The binder covers a patch of a MEMO1 family protein from Neptunomonas, SAMN05216175_11481. This surface is mostly loops, with a hydrophobic cluster, several histidines and two arginines. All structures and effects on binding described here come from computer prediction, not from laboratory tests.

Target sequence: MSIRPAAVAGLFYPPTKTDLYHLLSEMLPSRSPTHPKALIVPHAGYIYSGAIAGQGFSLLKKGESFDRVYLFGPNHRVPLEGCAVPESEFFSTPLGELPVDQKATAALLKLPSVIASDDVHAQEHCLEVQLPFLQYLHISAPIVPVVVGECPASVMADIIEPLLAEPKTLVIISTDLSHFHTYENALQIDAHTDLKIMNADHDIKPTEACGCHALNGFLLAVKRQSMTIKKMALGNSGDTVGDKNRVVGYGCYVVY

Starting binder, 82 residues: MKEKLIKILEKYIEEGLYNPDEMDEEVEKLAEENGVSLEELVDTLSDEELAYFHDIIGEAFIEYGGGQSIYFALKKVYEKRQ

In silico complex, binder last:
Amino acid sequence: MSIRPAAVAGLFYPPTKTDLYHLLSEMLPSRSPTHPKALIVPHAGYIYSGAIAGQGFSLLKKGESFDRVYLFGPNHRVPLEGCAVPESEFFSTPLGELPVDQKATAALLKLPSVIASDDVHAQEHCLEVQLPFLQYLHISAPIVPVVVGECPASVMADIIEPLLAEPKTLVIISTDLSHFHTYENALQIDAHTDLKIMNADHDIKPTEACGCHALNGFLLAVKRQSMTIKKMALGNSGDTVGDKNRVVGYGCYVVY
Amino acid sequence: MKEKLIKILEKYIEEGLYNPDEMDEEVEKLAEENGVSLEELVDTLSDEELAYFHDIIGEAFIEYGGGQSIYFALKKVYEKRQ
């Protein structure tokens, strides 16, 4: 039984079960579930973007029974063309282990754009930081973690679109927005990116969102299926504790 | 090799850590030129230097998402010395 250990516990989020659970309780407001098919959520440290991510996760029903949860997000460290799924059978956080869906992973590996690589996943935080939200909500479904490098929007859409049609499948797209602009400039840039997302326009640039490759494929799939996008939050790191002279943008969206 | 490592890290810190991938590339090149891993390169730092760089580069990582290679090397050595 192979386990991917937490790479960023104690940095992006608290390292102990007690502290992590407490912080999650603050970031997940009480809401009536609306059962979104997909979420778009940021992946900075919880002090910066956790509350914004919580706006989307809070619309899931606590204990909801999914068959599986797909997570798509960018490669921050290891260069990658196409997609990488893990070889590990489990991911771990301070809240426990999450099983990787072996059948769904094997199905993805049949595609020419998908490789298996634990190295791509080992230190990649963008999917890991989403897992405590699922665990807090008692969503025990197996996960399908997919790191997405350079990949055409049409290829990603062909992967994602059938998933959006599967009953009891949740899709999570992990991305931050703009990086390294002043607060005022980030507001303008991210407002433009927000319009693209809300119109399902799959022309998001790498400078507009770090997860643009997965996001563009997702938006194309959403448009093909005529799904509804709702904005839950738009902000940046300067809204919390970040330096307003250089901020990172965050958005949260749910899709029905 | 420690003095060159510190010069590289201080350069990028003075610039506001806006180019963390370039910082990783320069540090990786320094490690390669000296025939060592990043962990071995970072292990040349004093306890005080290590704590300083671990903290400031870690803060940039959780906000900006870059500089992962040097951060994970710093983290590994930092935790080993605890």
């Amino acid at each position: 039984m192979s386990i991917r250990p937490a790479a960023v516990a104690g940095l992006f989020y608290p390292p102990t079960k007690t502290d992590l659970y407490h912080l999650l309780s603050e970031m997940l407001p009480s809401r009536s579930p609306t059962h979104p098919k997909a979420l778009i959520v940021p992946h900075a440290g919880y002090i910066y973007s956790g509350a914004i991510a919580g706006q989307g996760f809070s619309l899931l029903k606590k204990g909801e029974s999914f068959d599986r949860v797909y997570l798509f997000g960018p490669n921050h460290r290891v260069p990658l063309e196409g997609c990488a799924v893990p070889e590990s059978e489990f991911f771990s956080t301070p809240l426990g282990e999450l099983p990787v869906d072996q059948k769904a992973t094997a199905a993805l590996l049949k595609l020419p754009s998908v490789i298996a690589s634990d190295d791509v996943h080992a230190q990649e935080h963008c999917l890991e930081v989403q897992l405590p939200f699922l665990q807090y909500l008692h969503i025990s479904a197996p996960i399908v973690p997919v790191v997405v490098g350079e990949c055409p929007a049409s290829v990603m859409a062909d992967i994602i679109e059938p998933l959006l049609a599967e009953p009891k499948t949740l899709v999570i797209i992990s991305t931050d927005l703009s990086h390294f602009h002043t607060y005022e400039n980030a507001l303008q840039i991210d407002a433009h990116t927000d319009l693209k997302i809300m119109n399902a326009d799959h022309d998001i640039k790498p400078t507009e969102a770090c997860g643009c490759h997965a996001l563009n494929g997702f938006l194309l799939a959403v448009k093909r299926q005529s799904m509804t996008i709702k904005k839950m939050a738009l902000g940046n790191s300067g809204d919390t504790v970040g330096d307003k002279n250089r901020v990172v943008g965050y958005g949260c969206y749910v899709v029905y | 090799m420690k003095e060159k490592l510190i010069k590289i890290l201080e350069k990028y810190i003075e610039e506001g850590l806006y180019n963390p991938d370039e910082m990783d590339e320069e540090v990786e090149k320094l490690a390669e030129e000296n025939g060592v891993s990043l962990e071995e390169l970072v292990d040349t730092l004093s306890d005080e230097e290590l704590a300083y760089f671990h903290d400031i580069i870690g803060e940039a990582f959780i906000e900006y998402g870059g500089g992962q290679s040097i951060y994970f090397a710093l983290k590994k050595v930092y935790e080993k010395r605890q």

At the start, the binder's fourth helix presents F61, I62, E63 and Y64 to the target, flanked by contacts from loops and neighbouring helices. Each round mutates the baseline, the best design so far.

## Round 1

Is the pair P20->A and E63->F favourable for binding?

Prediction: No, it is highly unfavourable, and the baseline stays. Binder P20 rests against target F180, while binder E63 lies against target Y48 and hydrogen-bonds to target S237. Alanine offers less surface and phenylalanine cannot make that bond. Either could matter, but the variant has no reliable docked position to inspect.

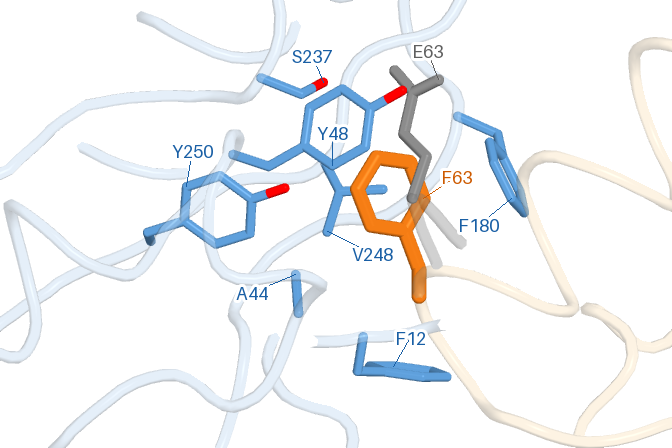
E63->F near target Y48, F180 and S237, with the old side chain gray, the new one orange and target residues blue. Only one of the repeated predictions is pictured each time, with dashes for its possible hydrogen bonds; the text counts only contacts that most of the models share.

## Round 2

Does E63->M exceed, retain or fall short of the baseline's binding?

Prediction: It falls short and is dropped. The model cannot place this variant with confidence either. Methionine is flexible and close to glutamate in length, so the loss suggests that the site beside target S237 prefers a polar group.

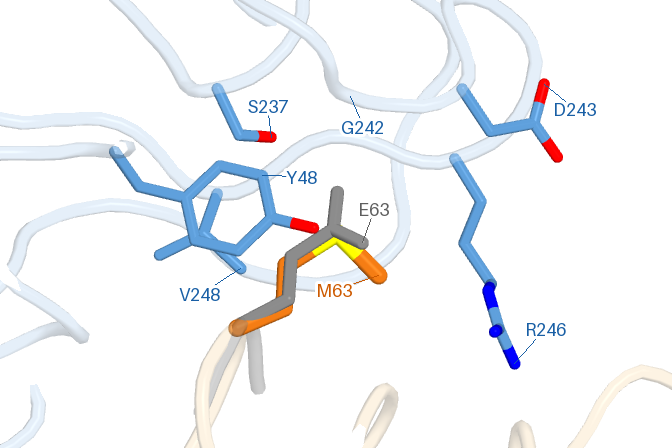
E63->M with target Y48, S237 and D243.

## Round 3

Does the N19->D variant bind less well than the baseline?

Prediction: No, it binds better and becomes the baseline. Neither side chain at this loop position holds a steady target contact. Elsewhere, binder E63 gains a hydrogen bond to the backbone of target D243, and the backbone of binder G16 loses one to target R246. The benefit may be indirect, perhaps through loop shape or charge.

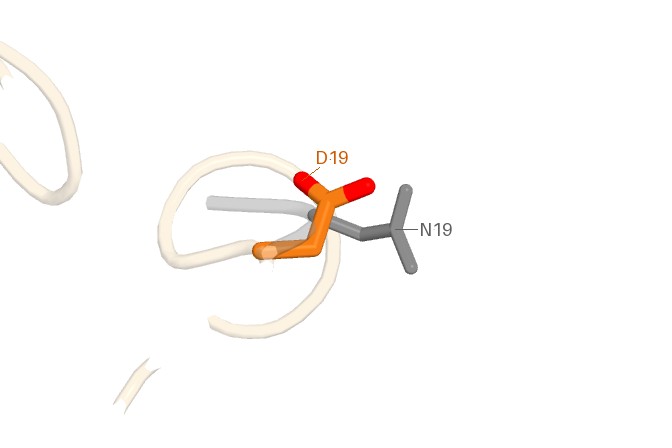
N19->D, with no target residue near enough to draw.

## Round 4

Do F61->V and Q68->L leave the binder gripping the target better or worse than the baseline?

Prediction: Far worse, so neither is kept. In the baseline, binder F61 nestles among target V8, L11 and F12, and binder Q68 leans on target R77. The variant finds no dependable binding position. Valine may be too short for the hydrophobic cluster, though this round cannot separate the mutations.

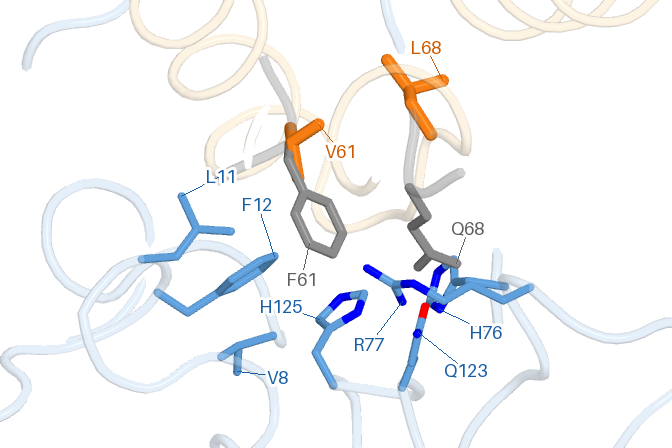
F61->V and Q68->L with target V8, L11, F12 and R77.

## Round 5

Are G16->E, Y18->F and Q68->I together a favourable change?

Prediction: No, they are unfavourable, and the baseline stands. Binder E16 adds a hydrogen bond to target N245. Binder F18 bonds to target R246 through its backbone but gives up the tyrosine's packing on target F180 and R246. Binder I68 loses touch with target R77, and binder F72 with target A7 and Q123. The lost packing may outweigh the gains.

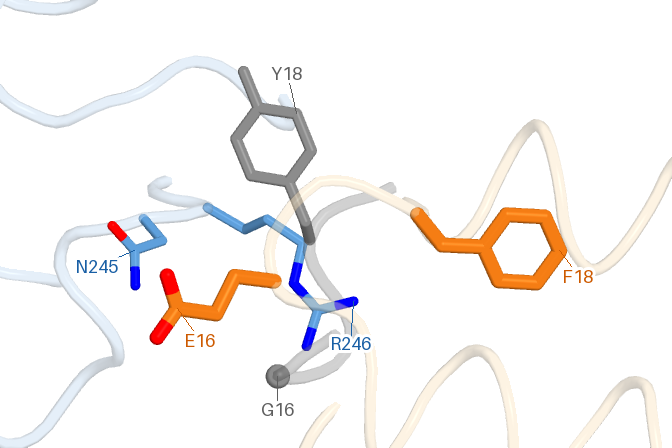
G16->E and Y18->F by target N245 and R246, with the old binder overlaid on the new pose.

## Round 6

With I62->A, E63->Q and G67->D, does binding exceed, match or fall short of the baseline?

Prediction: It exceeds it, and all three carry forward. Binder A62 loses contact with target Y48, but still touches target L11 and F12 and keeps the backbone hydrogen bond to target G45. Binder Q63 gives up hydrogen bonds to target Y48 and S237, retaining the one to target D243's backbone. Binder D67 forms a salt bridge with target R77. That bridge could help, as could removing a negative charge near target D243, but neither is tested alone.

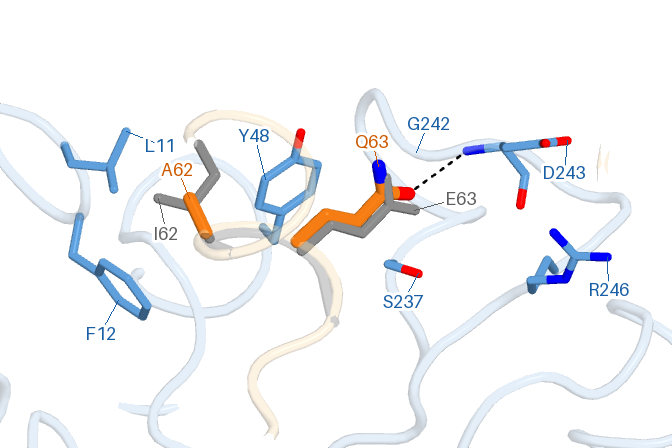
E63->Q and I62->A with target L11, F12, Y48, S237 and D243.

## Round 7

Does F61->V on its own bind less well than the baseline?

Prediction: Yes, far less well, and it is discarded. Binder F61 spans target V8, L11, F12 and H125, whereas valine reaches only F12. A large ring appears necessary to fill this space, which may also account for round 4.

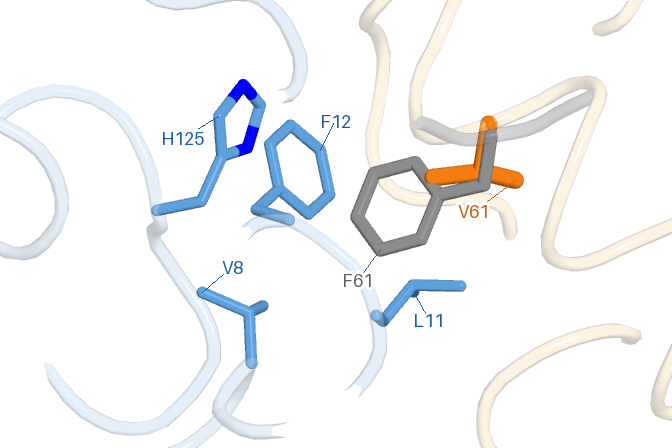
F61->V with target V8, L11, F12 and H125.

## Round 8

Is binding better or worse after E59->Y and G65->K?

Prediction: Much worse, leaving the baseline unchanged. Binder E59 only grazes target L11 and Y48, and binder G65 just brushes target H125. Larger side chains might crowd the interface or disturb the turn after the fourth helix, but the variant's placement is too uncertain to tell.

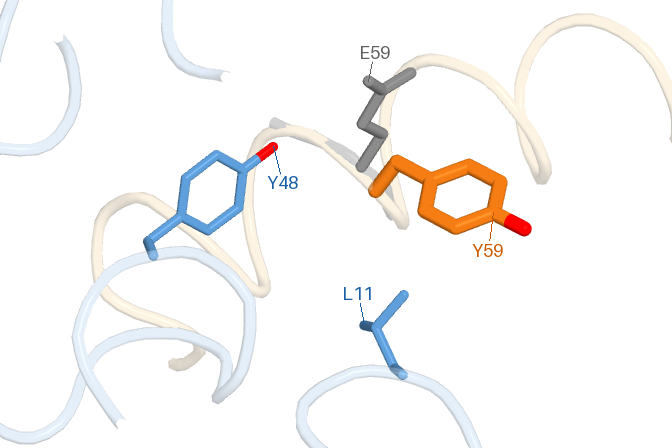
E59->Y near target L11 and Y48, with the variant overlaid on the earlier design's pose.

## Round 9

Do K4->E and D24->Q favour binding?

Prediction: Yes, and they form the new baseline. Both sit in the binder's first two helices, with no lasting target contact before or after. Binder F72 regains contact with target A7, while the salt bridge from binder D67 to target R77 disappears. These contacts do not readily explain the improvement.

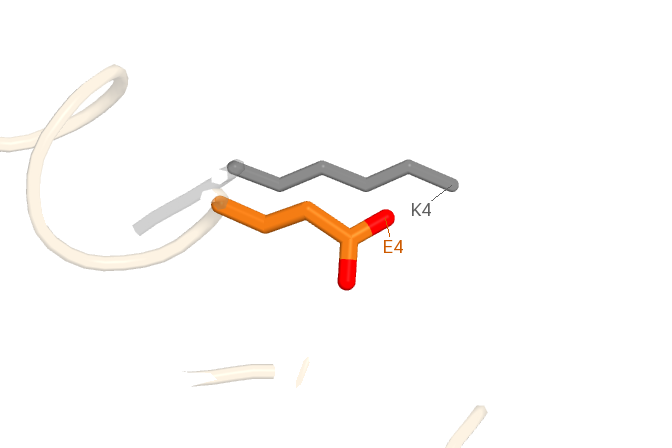
K4->E, with no target residue within drawing range.

## Round 10

Does the variant with E15->R, D19->E and E59->G surpass, equal or trail the baseline?

Prediction: It trails, and is set aside. Binder R15 removes a like-charge pairing with target D243 but makes no stable contact. Binder E19 loses the aspartate's faint touch on target R246, and binder Y18 trades its backbone bond to that arginine for packing on target F180. Binder G59 still skims target L11 and Y48, though glycine may weaken the helix. No single cause can be picked out.

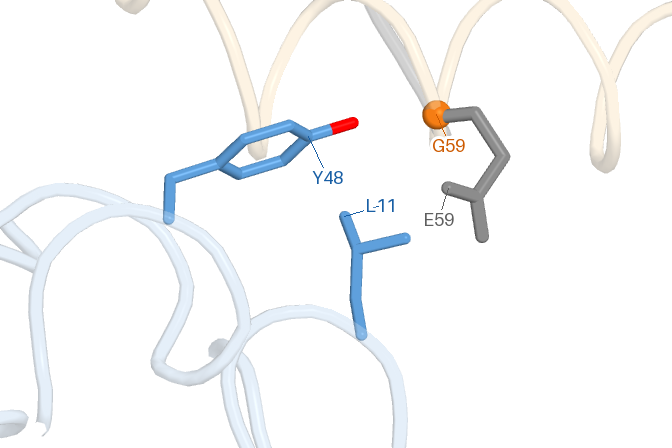
E59->G with target L11 and Y48.

## Round 11

Does F61->Y weaken binding?

Prediction: No, it binds about as well, and the baseline keeps phenylalanine. Tyrosine preserves the packing on target V8, L11, F12 and H125 and adds a hydrogen bond to that histidine. The ring seems to be what counts, with the hydroxyl tolerated.

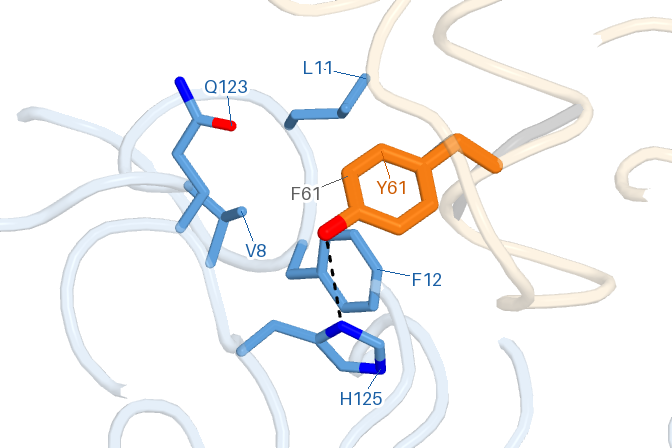
F61->Y with target V8, L11, F12 and H125.

## Round 12

With A62->M, does the binder hold the target more tightly or less tightly than the baseline?

Prediction: Neither; binding looks about equal, so alanine stays. Methionine keeps the backbone bond to target G45 and extends the packing from target L11 and F12 to G45, I47 and Y48. The extra surface may be offset by the cost of ordering a flexible side chain.

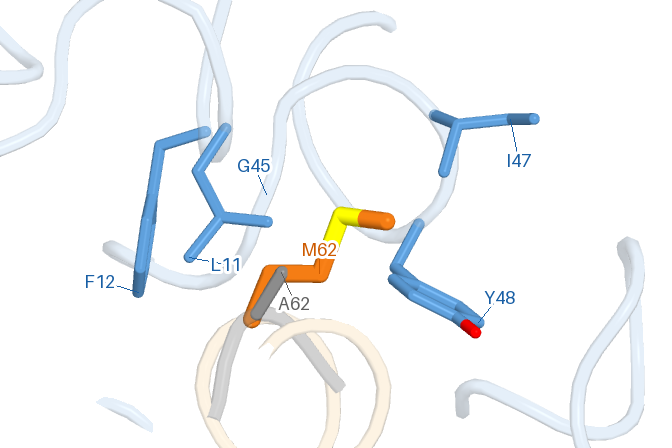
A62->M with target L11, F12, G45, I47 and Y48.

## Round 13

Is combining K2->R with Y71->W favourable?

Prediction: Yes, and both join the baseline. Binder position 2 has no steady contact with either side chain. In the fifth helix, binder W71 lies against target L11 as the tyrosine did. Its broader ring may cover the leucine better, but the contacts are unchanged and the credit belongs to the pair.

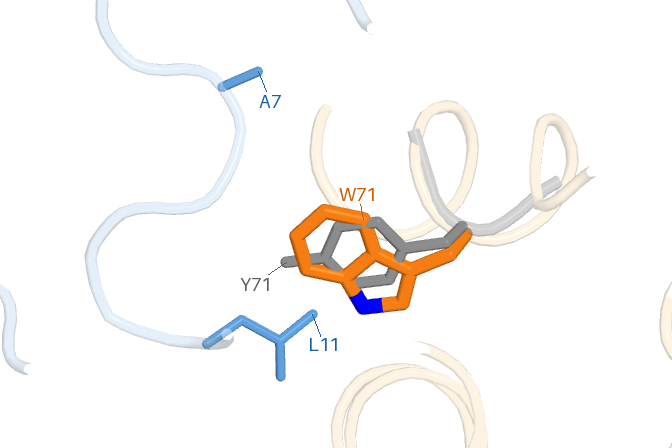
Y71->W with target A7 and L11.

## Round 14

Does L17->M improve on, retain or fall below the baseline's binding?

Prediction: It retains it, and the baseline keeps leucine. Neither residue at this loop position engages the target consistently, which fits a hydrophobic swap having little effect.

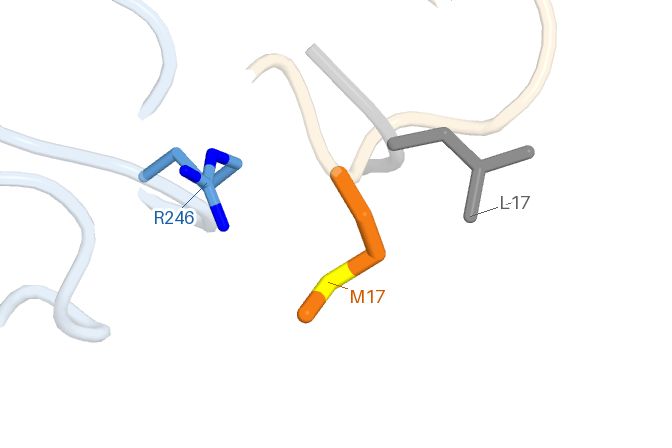
L17->M near target R246.

## Round 15

Does the G58->S variant bind less well than the baseline?

Prediction: Yes, much less well, so glycine remains. In the fourth helix, both residues make only glancing contact with target L11. Binder A62 loses its packing on target F12, though binder S69 gains a hydrogen bond to target R77. Even a small side chain may keep the helix from seating closely, but the contact changes are modest for so large a loss.

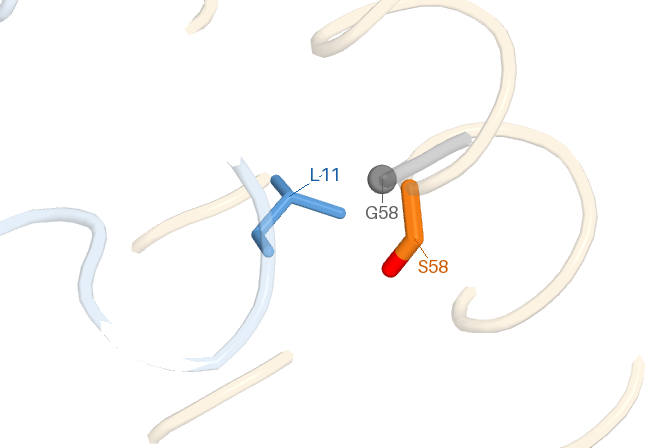
G58->S beside target L11.

## What the predictions favour

The best design is the baseline from round 13, predicted to bind far better than the start and with a confidently modelled interface. It carries K2->R, K4->E, N19->D, D24->Q, I62->A, E63->Q, G67->D and Y71->W.

Final binder: MREELIKILEKYIEEGLYDPDEMQEEVEKLAEENGVSLEELVDTLSDEELAYFHDIIGEAFAQYGGDQSIWFALKKVYEKRQ

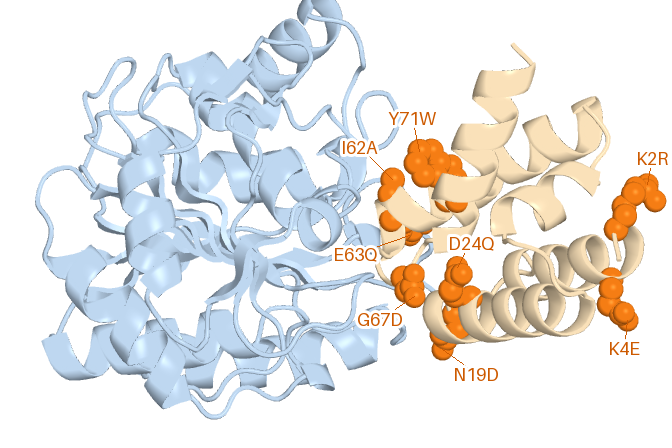
The final complex, with the target pale blue, the binder pale orange and side chains changed from the start as orange spheres.

The predictions favour an aromatic ring, phenylalanine or tyrosine, at binder position 61, against target V8, L11, F12 and H125. Binder position 62 accepts alanine or methionine, its backbone bonding to target G45. Binder position 63 suits a polar residue such as glutamine, beside target Y48 and the backbone of D243.

Around this core, binder W71 covers target L11, and binder D67 and S69 meet target R77. Binder Y64 packs on target F180, R246 and V248, and binder F72 on target A7 and Q123, though neither is varied here.

On the binder, the predictions argue against valine at 61, hydrophobic replacements at 63 and even serine in place of G58. Added bulk at 59 and 65 and replacement of Q68 with a hydrophobic residue also look risky, although those mutations appear only in combinations.